# Designing a minibinder around a lone glutamate

One acidic side chain stands out at this binding site: a glutamate with greasy residues on one side and polar loop residues on the other. A binder here has to satisfy that charge and cover the oily surface beside it.

The target is a response regulatory domain-containing protein from Candidatus Dojkabacteria. The binder is an 88-residue helical minibinder. Structures and outcomes alike are computed, not measured: each verdict on binding reflects how a structure prediction model scored the modelled interface.

Target sequence: MDKPVIIQFDGDENYHTVVDLICFNMDLEVSRHANSIKSARRIFADIEDGKLKPTIAIVASFLERDHRDGSIVAKKLREIAPDIKIIGYTVIEDEDWYDELAVKSNRNPEKTVIDVLARLTRHSFKSSNVPV

Starting binder sequence: HKETKKEKKERKAQFKENVKKAKKLIKRLNALIRSPGISKADKKDIRVIIKVLKKPISTKMSNVAFMAVLRMVESVIELLEKIAAANA

In silico complex, binder last:
């Protein structure tokens, strides 16, 4: 994969920080974050205009309204970026809107995202203290 | 499920512990900035991490995510401390 272009949709900005730090450790970068429908629409417009060409999206079930926000975001992304890989960053398993699940566990939510990103990007987490 | 009075007290106590740990991590990060064994590029990254640890959580505190941030920062610090020691 050429250099990944990663975007994130999550109503909880703390998980923006978690994923940003993970990406620092993996020599990756999250190019855009959204925590609302309005900010998500700005990202969609930039994709439609060709200003942003994302290859990976990290999408939580909740953005602003309820737990169905993630599936709505994913549907839009597949329409405007059909080759995108969608990581569902959620506790909800066995749904069809994501390509990969990163379980948002109460113990080690960072571990699941590290594992999924390593598989998709072939970038490695560089710290010897990777949570297990 | 609505947060009970007891749960709110426990959440606030955990947040205070997380802030205390963040302050300890900031001390270690500041020491790394002063280290001659750490590259200029890595010092720039350290300053970003310090800003993240000092940033107020803007909408809702999530102790789970905050604790994950602290674990990730500590992992970065331990790696950088090894590098600094090796280059000393």
């Amino acid at each position: 994969m050429d250099k990944p272009v990663i975007i994130q949709f999550d109503g909880d900005e703390n998980y923006h920080t978690v994923v940003d730090l993970i990406c620092f450790n993996m020599d990756l970068e999250v190019s855009r974050h959204a925590n609302s429908i309005k900010s998500a629409r700005r990202i969609f417009a930039d994709i439609e205009d060709g200003k942003l060409k994302p290859t990976i999206a990290i999408v939580a079930s909740f953005l602003e309204r309820d737990h169905r926000d993630g599936s709505i975001v994913a549907k839009k992304l597949r329409e405007i970026a059909p080759d995108i890989k969608i990581i569902g960053y959620t506790v909800i398993e066995d749904e069809d809107w994501y390509d990969e699940l990163a379980v948002k566990s109460n113990r080690n939510p960072e571990k699941t995202v590290i594992d999924v990103l390593a598989r998709l990007t072939r970038h490695s987490f560089k710290s010897s203290n990777v949570p297990v | 499920h609505k947060e009970t009075k007891k749960e709110k007290k426990e959440r606030k106590a955990q947040f205070k512990e997380n802030v205390k740990k963040a302050k300890k991590l900031i001390k270690r990060l500041n020491a790394l900035i002063r280290s001659p064994g750490i590259s200029k590029a890595d010092k720039k990254d350290i300053r970003v991490i310090i800003k993240v640890l000092k940033k107020p959580i803007s909408t809702k505190m999530s102790n789970v995510a905050f604790m994950a941030v602290l674990r990730m920062v500590e992992s970065v610090i331990e790696l950088l401390e090894k590098i600094a020691a090796a280059n000393a």

The glutamate is the target's Glu110. Near it lie the target's Leu21, Ile22 and Phe125, while target Phe24, Asn14 and Lys126 widen the site. In the starting model, binder Arg71 forms a salt bridge with Glu110, and binder Met72 covers much of the greasy patch. Each trial below changes the template, meaning the best design so far.

## Trial 1: K21Q + P56A

Lys21 is in the binder's first helix and Pro56 in its second. Neither has a steady contact with the target. The predicted effect of the pair is strongly positive, and both mutations join the template. The new residues don't touch the target either, though binder Met61 now rests against target Thr17. Alanine generally suits a helix better than proline, which may help, but the trial can't divide the credit.

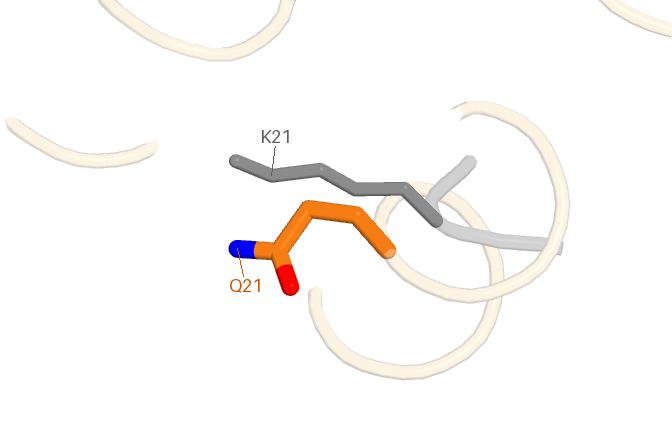
Close-up of K21Q, with the old side chain in gray and the new one in orange; no target residue, which would be blue, is close enough to be drawn. In every panel, a dashed line is a polar contact in that particular model; the text follows the consensus of the predictions, so the two can differ.

## Trial 2: V69L + M72K

Both positions are in the binder's third helix. Val69 sits against target Leu21, and Met72 covers target Val18, Leu21, Ile22 and Glu110. With both mutations, the modelled interaction gets much weaker, and the template stays as it was. The model no longer gives a placement it trusts, so there are no new contacts to read. A charged lysine among greasy neighbors is a plausible culprit, but V69L may share the blame.

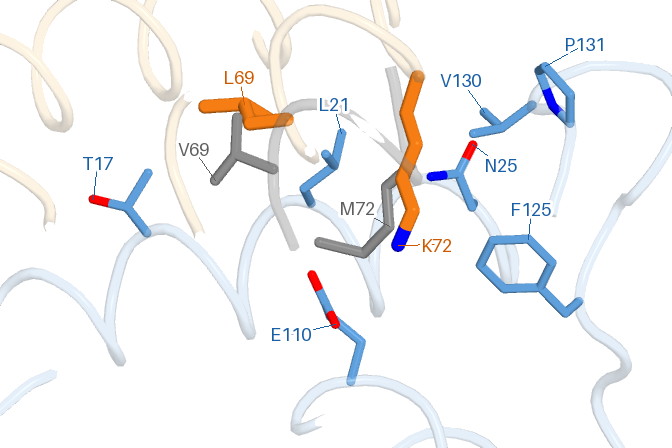
Close-up of V69L and M72K, with target residues Thr17, Leu21, Asn25, Glu110, Phe125, Val130 and Pro131.

## Trial 3: R71W

Arg71, also in helix 3, hydrogen-bonds to the backbone of target Arg107 and to target Asn108, and forms the salt bridge with target Glu110. Tryptophan is predicted to bind far worse, so arginine stays. The binder's position becomes uncertain in the model. Probably a bulky, mostly nonpolar side chain is a poor match for such polar surroundings.

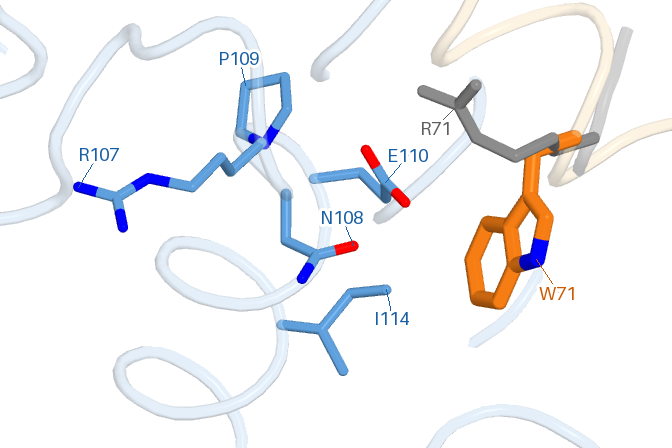
Close-up of R71W, with target residues Arg107, Asn108, Pro109, Glu110 and Ile114.

## Trial 4: A65G + R71K

Binder Ala65 makes light contact with target Asn14, Tyr15 and Val18, while Arg71 has the polar contacts just described. Predicted affinity falls sharply, and neither mutation is kept. Again the model yields no dependable pose. Lysine keeps the positive charge, so charge alone may not be enough here; but glycine also tends to loosen a helix, and the two effects can't be separated.

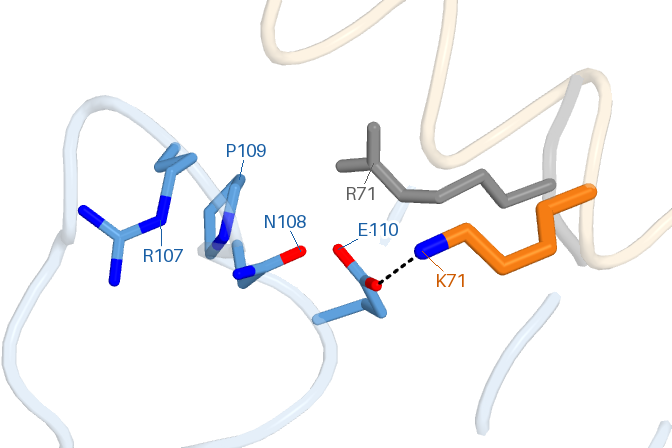
Close-up of R71K, with target residues Arg107, Asn108, Pro109 and Glu110.

## Trial 5: L79Y

Leu79, farther along the binder's helix 3, leans on target Ser127. Tyrosine in its place is expected to enhance affinity by a wide margin, and it enters the template. Tyr79 touches target Lys126, Ser127 and Val130. Elsewhere, binder Asp42 gains a salt bridge with target Lys126, binder Ser75 a hydrogen bond to target Ser127, and binder Val76 a contact with target Phe125; binder Ala68 lets go of target Pro109. The larger aromatic side chain likely helps by covering more of the target's loop.

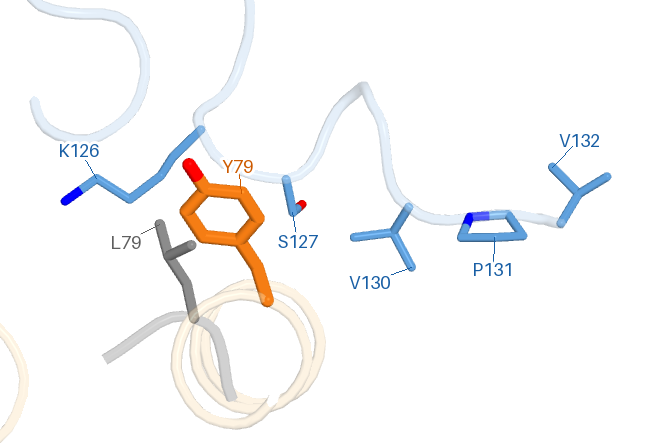
Close-up of L79Y, with target residues Lys126, Ser127, Val130, Pro131 and Val132.

## Trial 6: V64F + R71P

Binder Val64, near the start of helix 3, nestles against target Asn106 and Pro109. Arg71 still holds its hydrogen bonds and salt bridge. The double mutant is predicted to bind much worse, and the template is unchanged. No reliable pose remains. Proline fits poorly inside a helix and can't replace arginine's polar contacts, which may explain the drop, though the larger Phe64 could contribute.

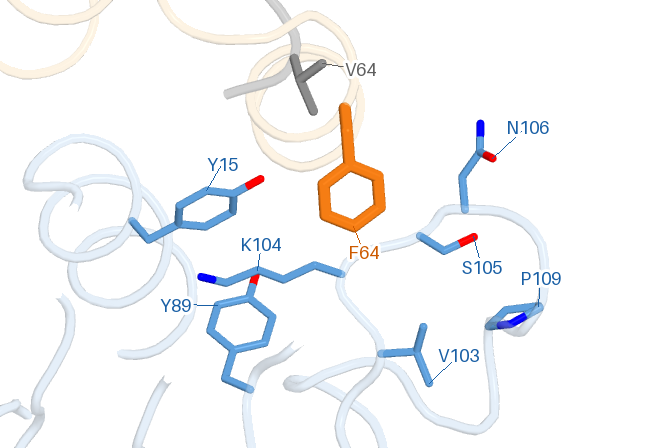
Close-up of V64F, with target residues Tyr15, Tyr89, Val103, Lys104, Ser105, Asn106 and Pro109.

## Trial 7: R71N

Here Arg71 changes alone, putting at risk its bonds to target Arg107, Asn108 and Glu110. Predicted affinity hardly moves, and the template keeps arginine. Asn71 retains one link, a hydrogen bond to Glu110, while binder Ala68 picks up target Val18. A small polar side chain apparently suits this spot well enough, even without the positive charge.

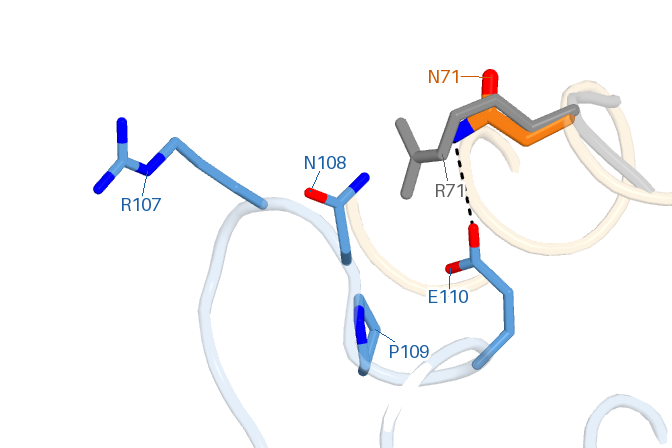
Close-up of R71N, with target residues Arg107, Asn108, Pro109 and Glu110.

## Trial 8: D45S

Asp45, in the binder's helix 2, lies against target Phe24 and forms a salt bridge with target Lys126. The serine version comes out level with the template, which is retained. Ser45 still meets Phe24 but has no charge to offer Lys126. That salt bridge therefore seems to add little to the predicted binding.

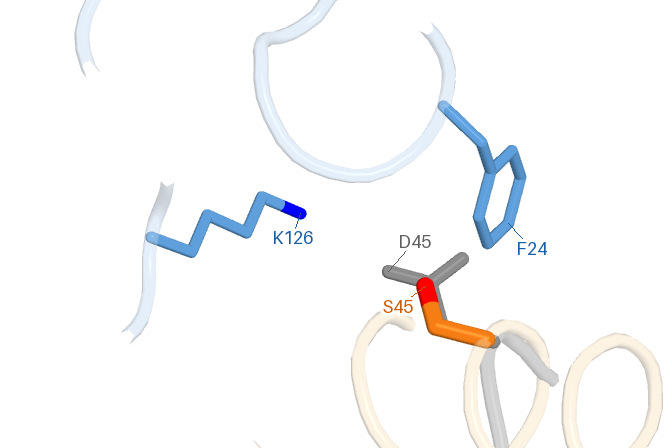
Close-up of D45S, with target residues Phe24 and Lys126.

## Trial 9: S62Q

Ser62 is in the loop before the binder's helix 3 and hydrogen-bonds to target Asn14. Glutamine has a predicted effect close to zero, so serine remains. Gln62 only grazes target Asn14 and Tyr15. The lost hydrogen bond was probably worth little in the model.

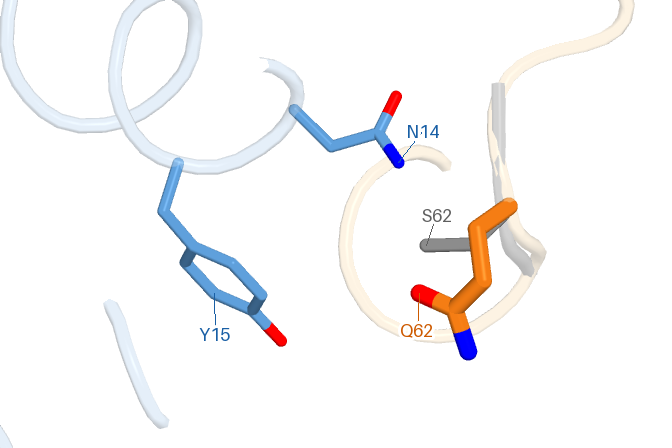
Close-up of S62Q, with target residues Asn14 and Tyr15.

## Trial 10: K82N

Lys82, late in the binder's helix 3, has just a faint contact with target Val130. The modelled interaction is neither clearly stronger nor clearly weaker with asparagine, and the mutation isn't adopted. Asn82 has no steady contact at all. With so little to lose, a flat result is unsurprising.

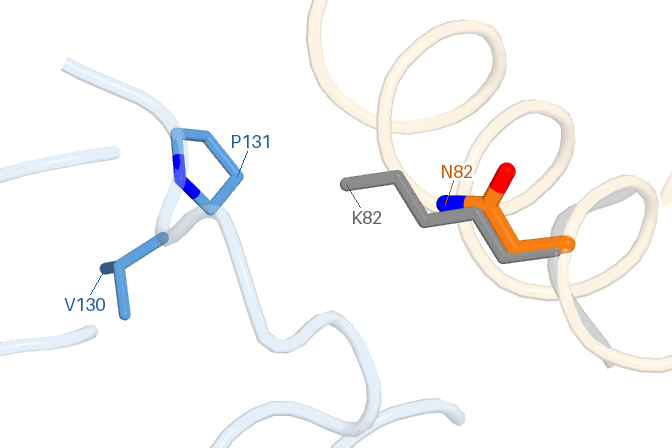
Close-up of K82N, with target residues Val130 and Pro131.

## Trial 11: D42E + S62A

Binder Asp42, in helix 2, pairs with target Lys126, and binder Ser62 hydrogen-bonds to target Asn14. Changing both leaves predicted affinity about where it was, and the template stands. Glu42 has no steady contact, although it keeps the negative charge, and Ala62 only brushes Asn14. Neither lost bond appears essential, though a joint trial could hide small effects that cancel.

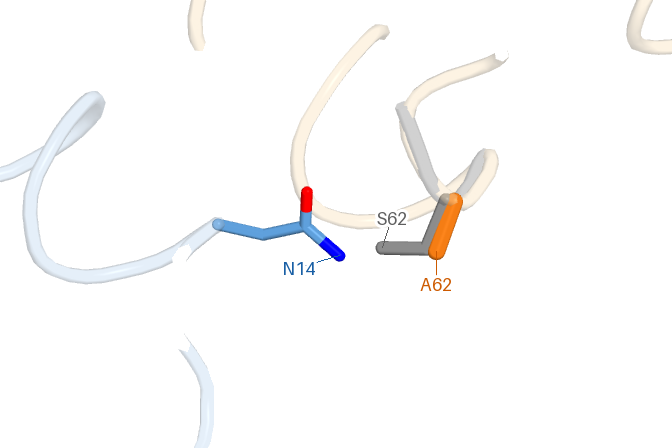
Close-up of S62A, with target residue Asn14.

## Trial 12: S75N

Ser75, in the binder's helix 3, hydrogen-bonds to target Ser127. Asparagine is expected to reduce affinity, by a plain rather than a drastic margin, and serine is kept. Asn75 touches Ser127 only lightly, and binder Arg71 loses its hydrogen bond to target Asn108. The bigger polar side chain may simply be awkward here.

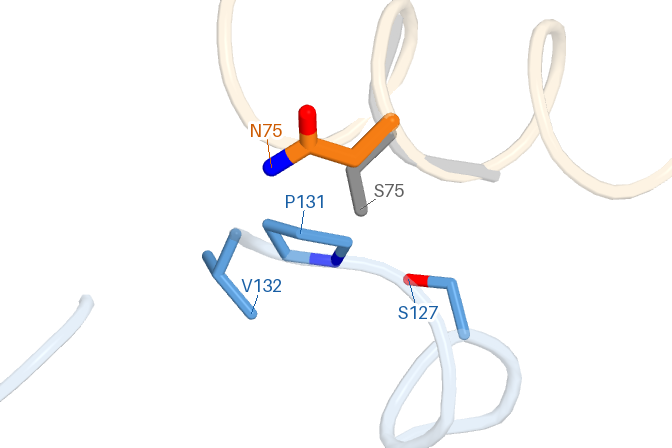
Close-up of S75N, with target residues Ser127, Pro131 and Val132.

## Trial 13: M61S

Met61, in the loop before the binder's helix 3, rests on target Asn14 and Thr17. With serine, the modelled interaction weakens greatly, and methionine stays. Ser61 gains a hydrogen bond to Asn14 but loses Thr17. Binder Ala65 gains target Tyr15, while binder Asp42, Arg71 and Val76 lose their contacts with target Lys126, Asn108 and Phe125, respectively. Serine is probably too small to replace methionine's nonpolar cover.

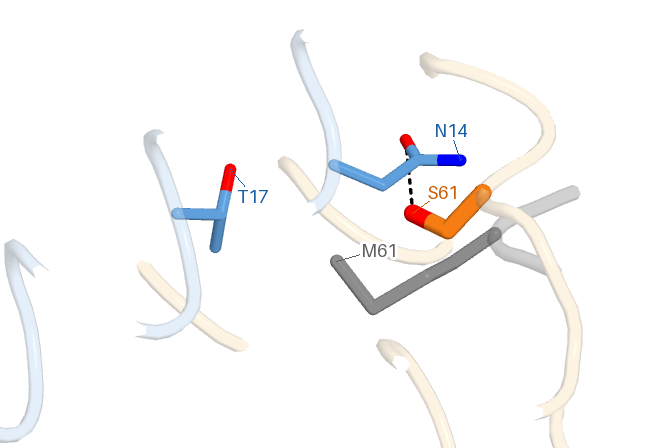
Close-up of M61S, with target residues Asn14 and Thr17.

## Trial 14: M61N

The same methionine, with the same contacts to target Asn14 and Thr17, is now swapped for asparagine. This too is predicted to bind far worse, leaving the template alone. Asn61 reaches Asn14 but not Thr17. Both binder salt bridges to target Lys126, from Asp42 and Asp45, vanish, as does binder Val48's contact with target Phe24. As with serine, a shorter, polar side chain likely gives up useful nonpolar contact.

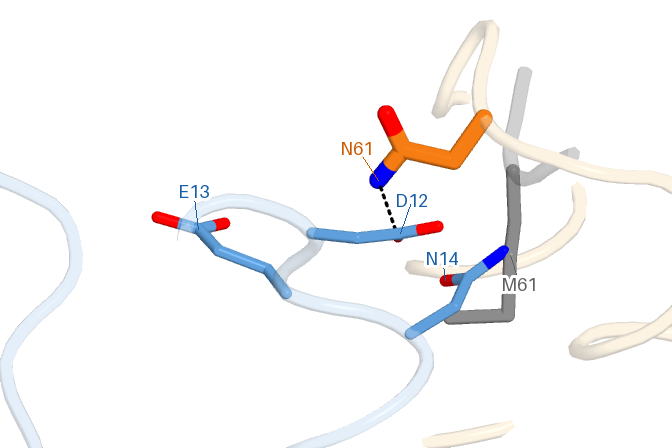
Close-up of M61N, with the old binder laid onto the new pose and target residues Asp12, Glu13 and Asn14.

## Trial 15: S62E

Binder Ser62, with its hydrogen bond to target Asn14, is replaced by glutamate. The predicted effect is negligible, and serine holds its place. Glu62 lightly meets target Asn14 and Tyr15, and binder Ala65 now touches Tyr15. The loop position seems to tolerate a negative charge, probably because it contributes little.

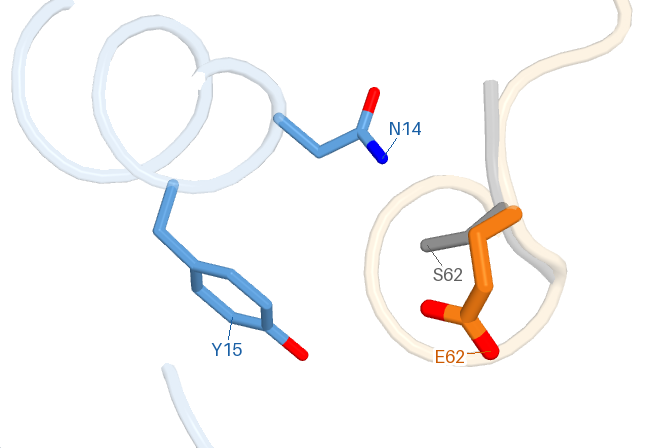
Close-up of S62E, with target residues Asn14 and Tyr15.

## Trial 16: S75T

Threonine replaces binder Ser75, which hydrogen-bonds to target Ser127. Predicted affinity stays essentially level, so the template doesn't change. Thr75 makes only light contact with target Phe125 and Ser127. Since the hydrogen bond disappears here too, its loss alone probably doesn't explain asparagine's poorer result; threonine's smaller size may make it easier to fit.

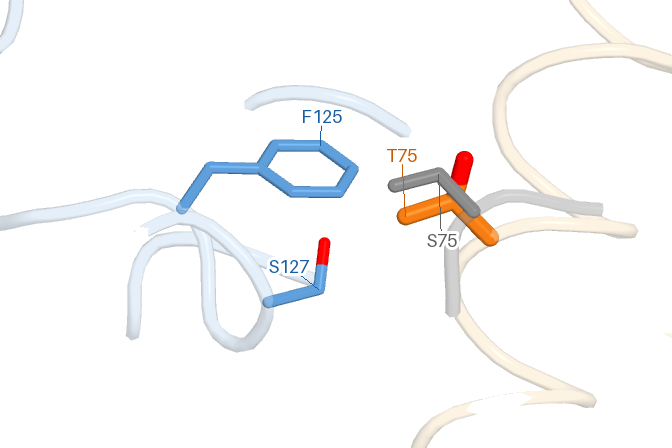
Close-up of S75T, with target residues Phe125 and Ser127.

## Trial 17: M72R

Binder Met72 covers target Leu21, Ile22, Glu110 and Phe125. Arginine, tested here on its own, has a strongly negative predicted effect, and methionine remains. Arg72 still touches Leu21, Glu110 and Phe125 and even adds a salt bridge with Glu110, but Ile22 is lost. So are binder Asp42's salt bridge with target Lys126 and binder Val76's contact with target Phe125. The likely cost is placing a charge in a largely greasy patch.

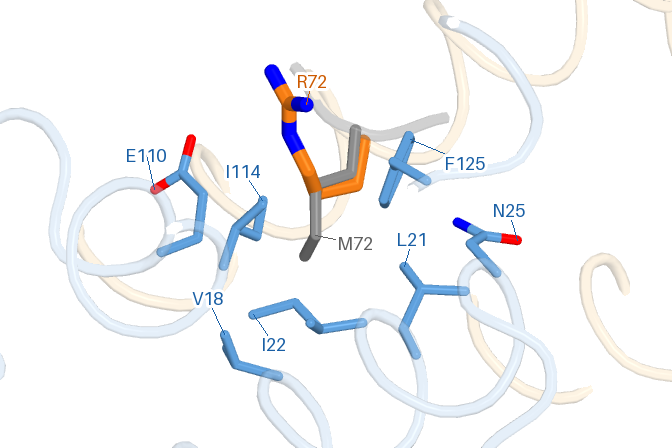
Close-up of M72R, with target residues Val18, Leu21, Ile22, Asn25, Glu110, Ile114 and Phe125.

## Trial 18: I49H

Ile49, in the binder's helix 2, has only loose contact with target Leu21, Phe24 and Asn25. Histidine is predicted to bind better, a clear gain, and it enters the template. His49 lies against Phe24 and hydrogen-bonds to Asn25. Binder Lys55 gains a hydrogen bond to target Thr17 and binder Ala68 a contact with target Val18, while binder Asp42 loses target Lys126. Histidine probably suits this mixed spot because it is both aromatic and polar.

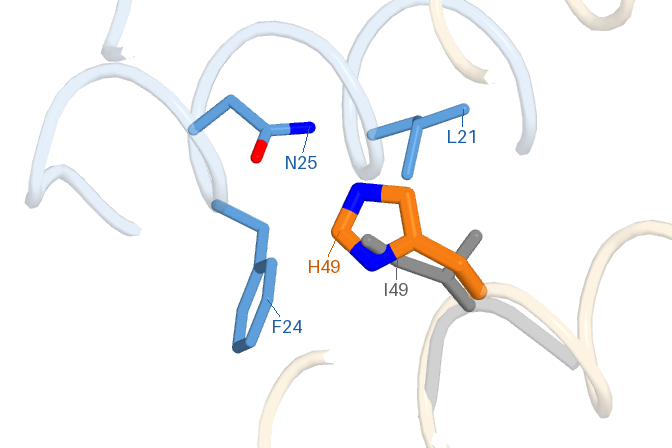
Close-up of I49H, with target residues Leu21, Phe24 and Asn25.

## The best design

The best design is the template after I49H. It carries K21Q, P56A, L79Y and I49H, and its predicted affinity is far above the starting design's. The model is confident in its interface, but whether it binds in reality is unknown.

Final binder sequence: HKETKKEKKERKAQFKENVKQAKKLIKRLNALIRSPGISKADKKDIRVHIKVLKKAISTKMSNVAFMAVLRMVESVIEYLEKIAAANA

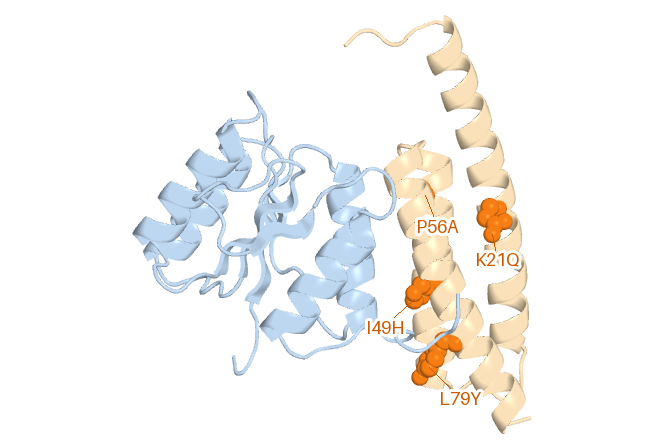
The whole final complex, with the target in pale blue, the binder in pale orange, and the side chains that differ from the start as orange spheres.

## What this target wants from a binder

The predictions favor a nonpolar center on the binder's third helix. Met72 covers the target's greasy patch, and arginine there is strongly disfavored even with an extra salt bridge to Glu110. Lysine also did badly, though alongside V69L. Met61 deserves similar care: both shorter, polar replacements cost a great deal.

Beside that center, position 71 needs a polar side chain that can reach Glu110. Arginine and asparagine score alike, while tryptophan is to be avoided. Lysine and proline look doubtful, but each was tried only with a second mutation.

At the edges, the predictions favor aromatic side chains that reach more of the target: tyrosine at 79 for the loop around Lys126 and Val130, and histidine at 49 for Phe24 and Asn25. Position 75 seems to want something small, serine or threonine rather than asparagine.

Binder positions 45, 62 and 82 look forgiving, and 42 probably is too, so they offer room for other design needs. Val64, Ala65 and Val69 also line the interface, but none was tested alone; keeping them is the cautious choice. The wider lesson is that a new polar bond doesn't make up for lost nonpolar cover, as Ser61 and Arg72 both suggest.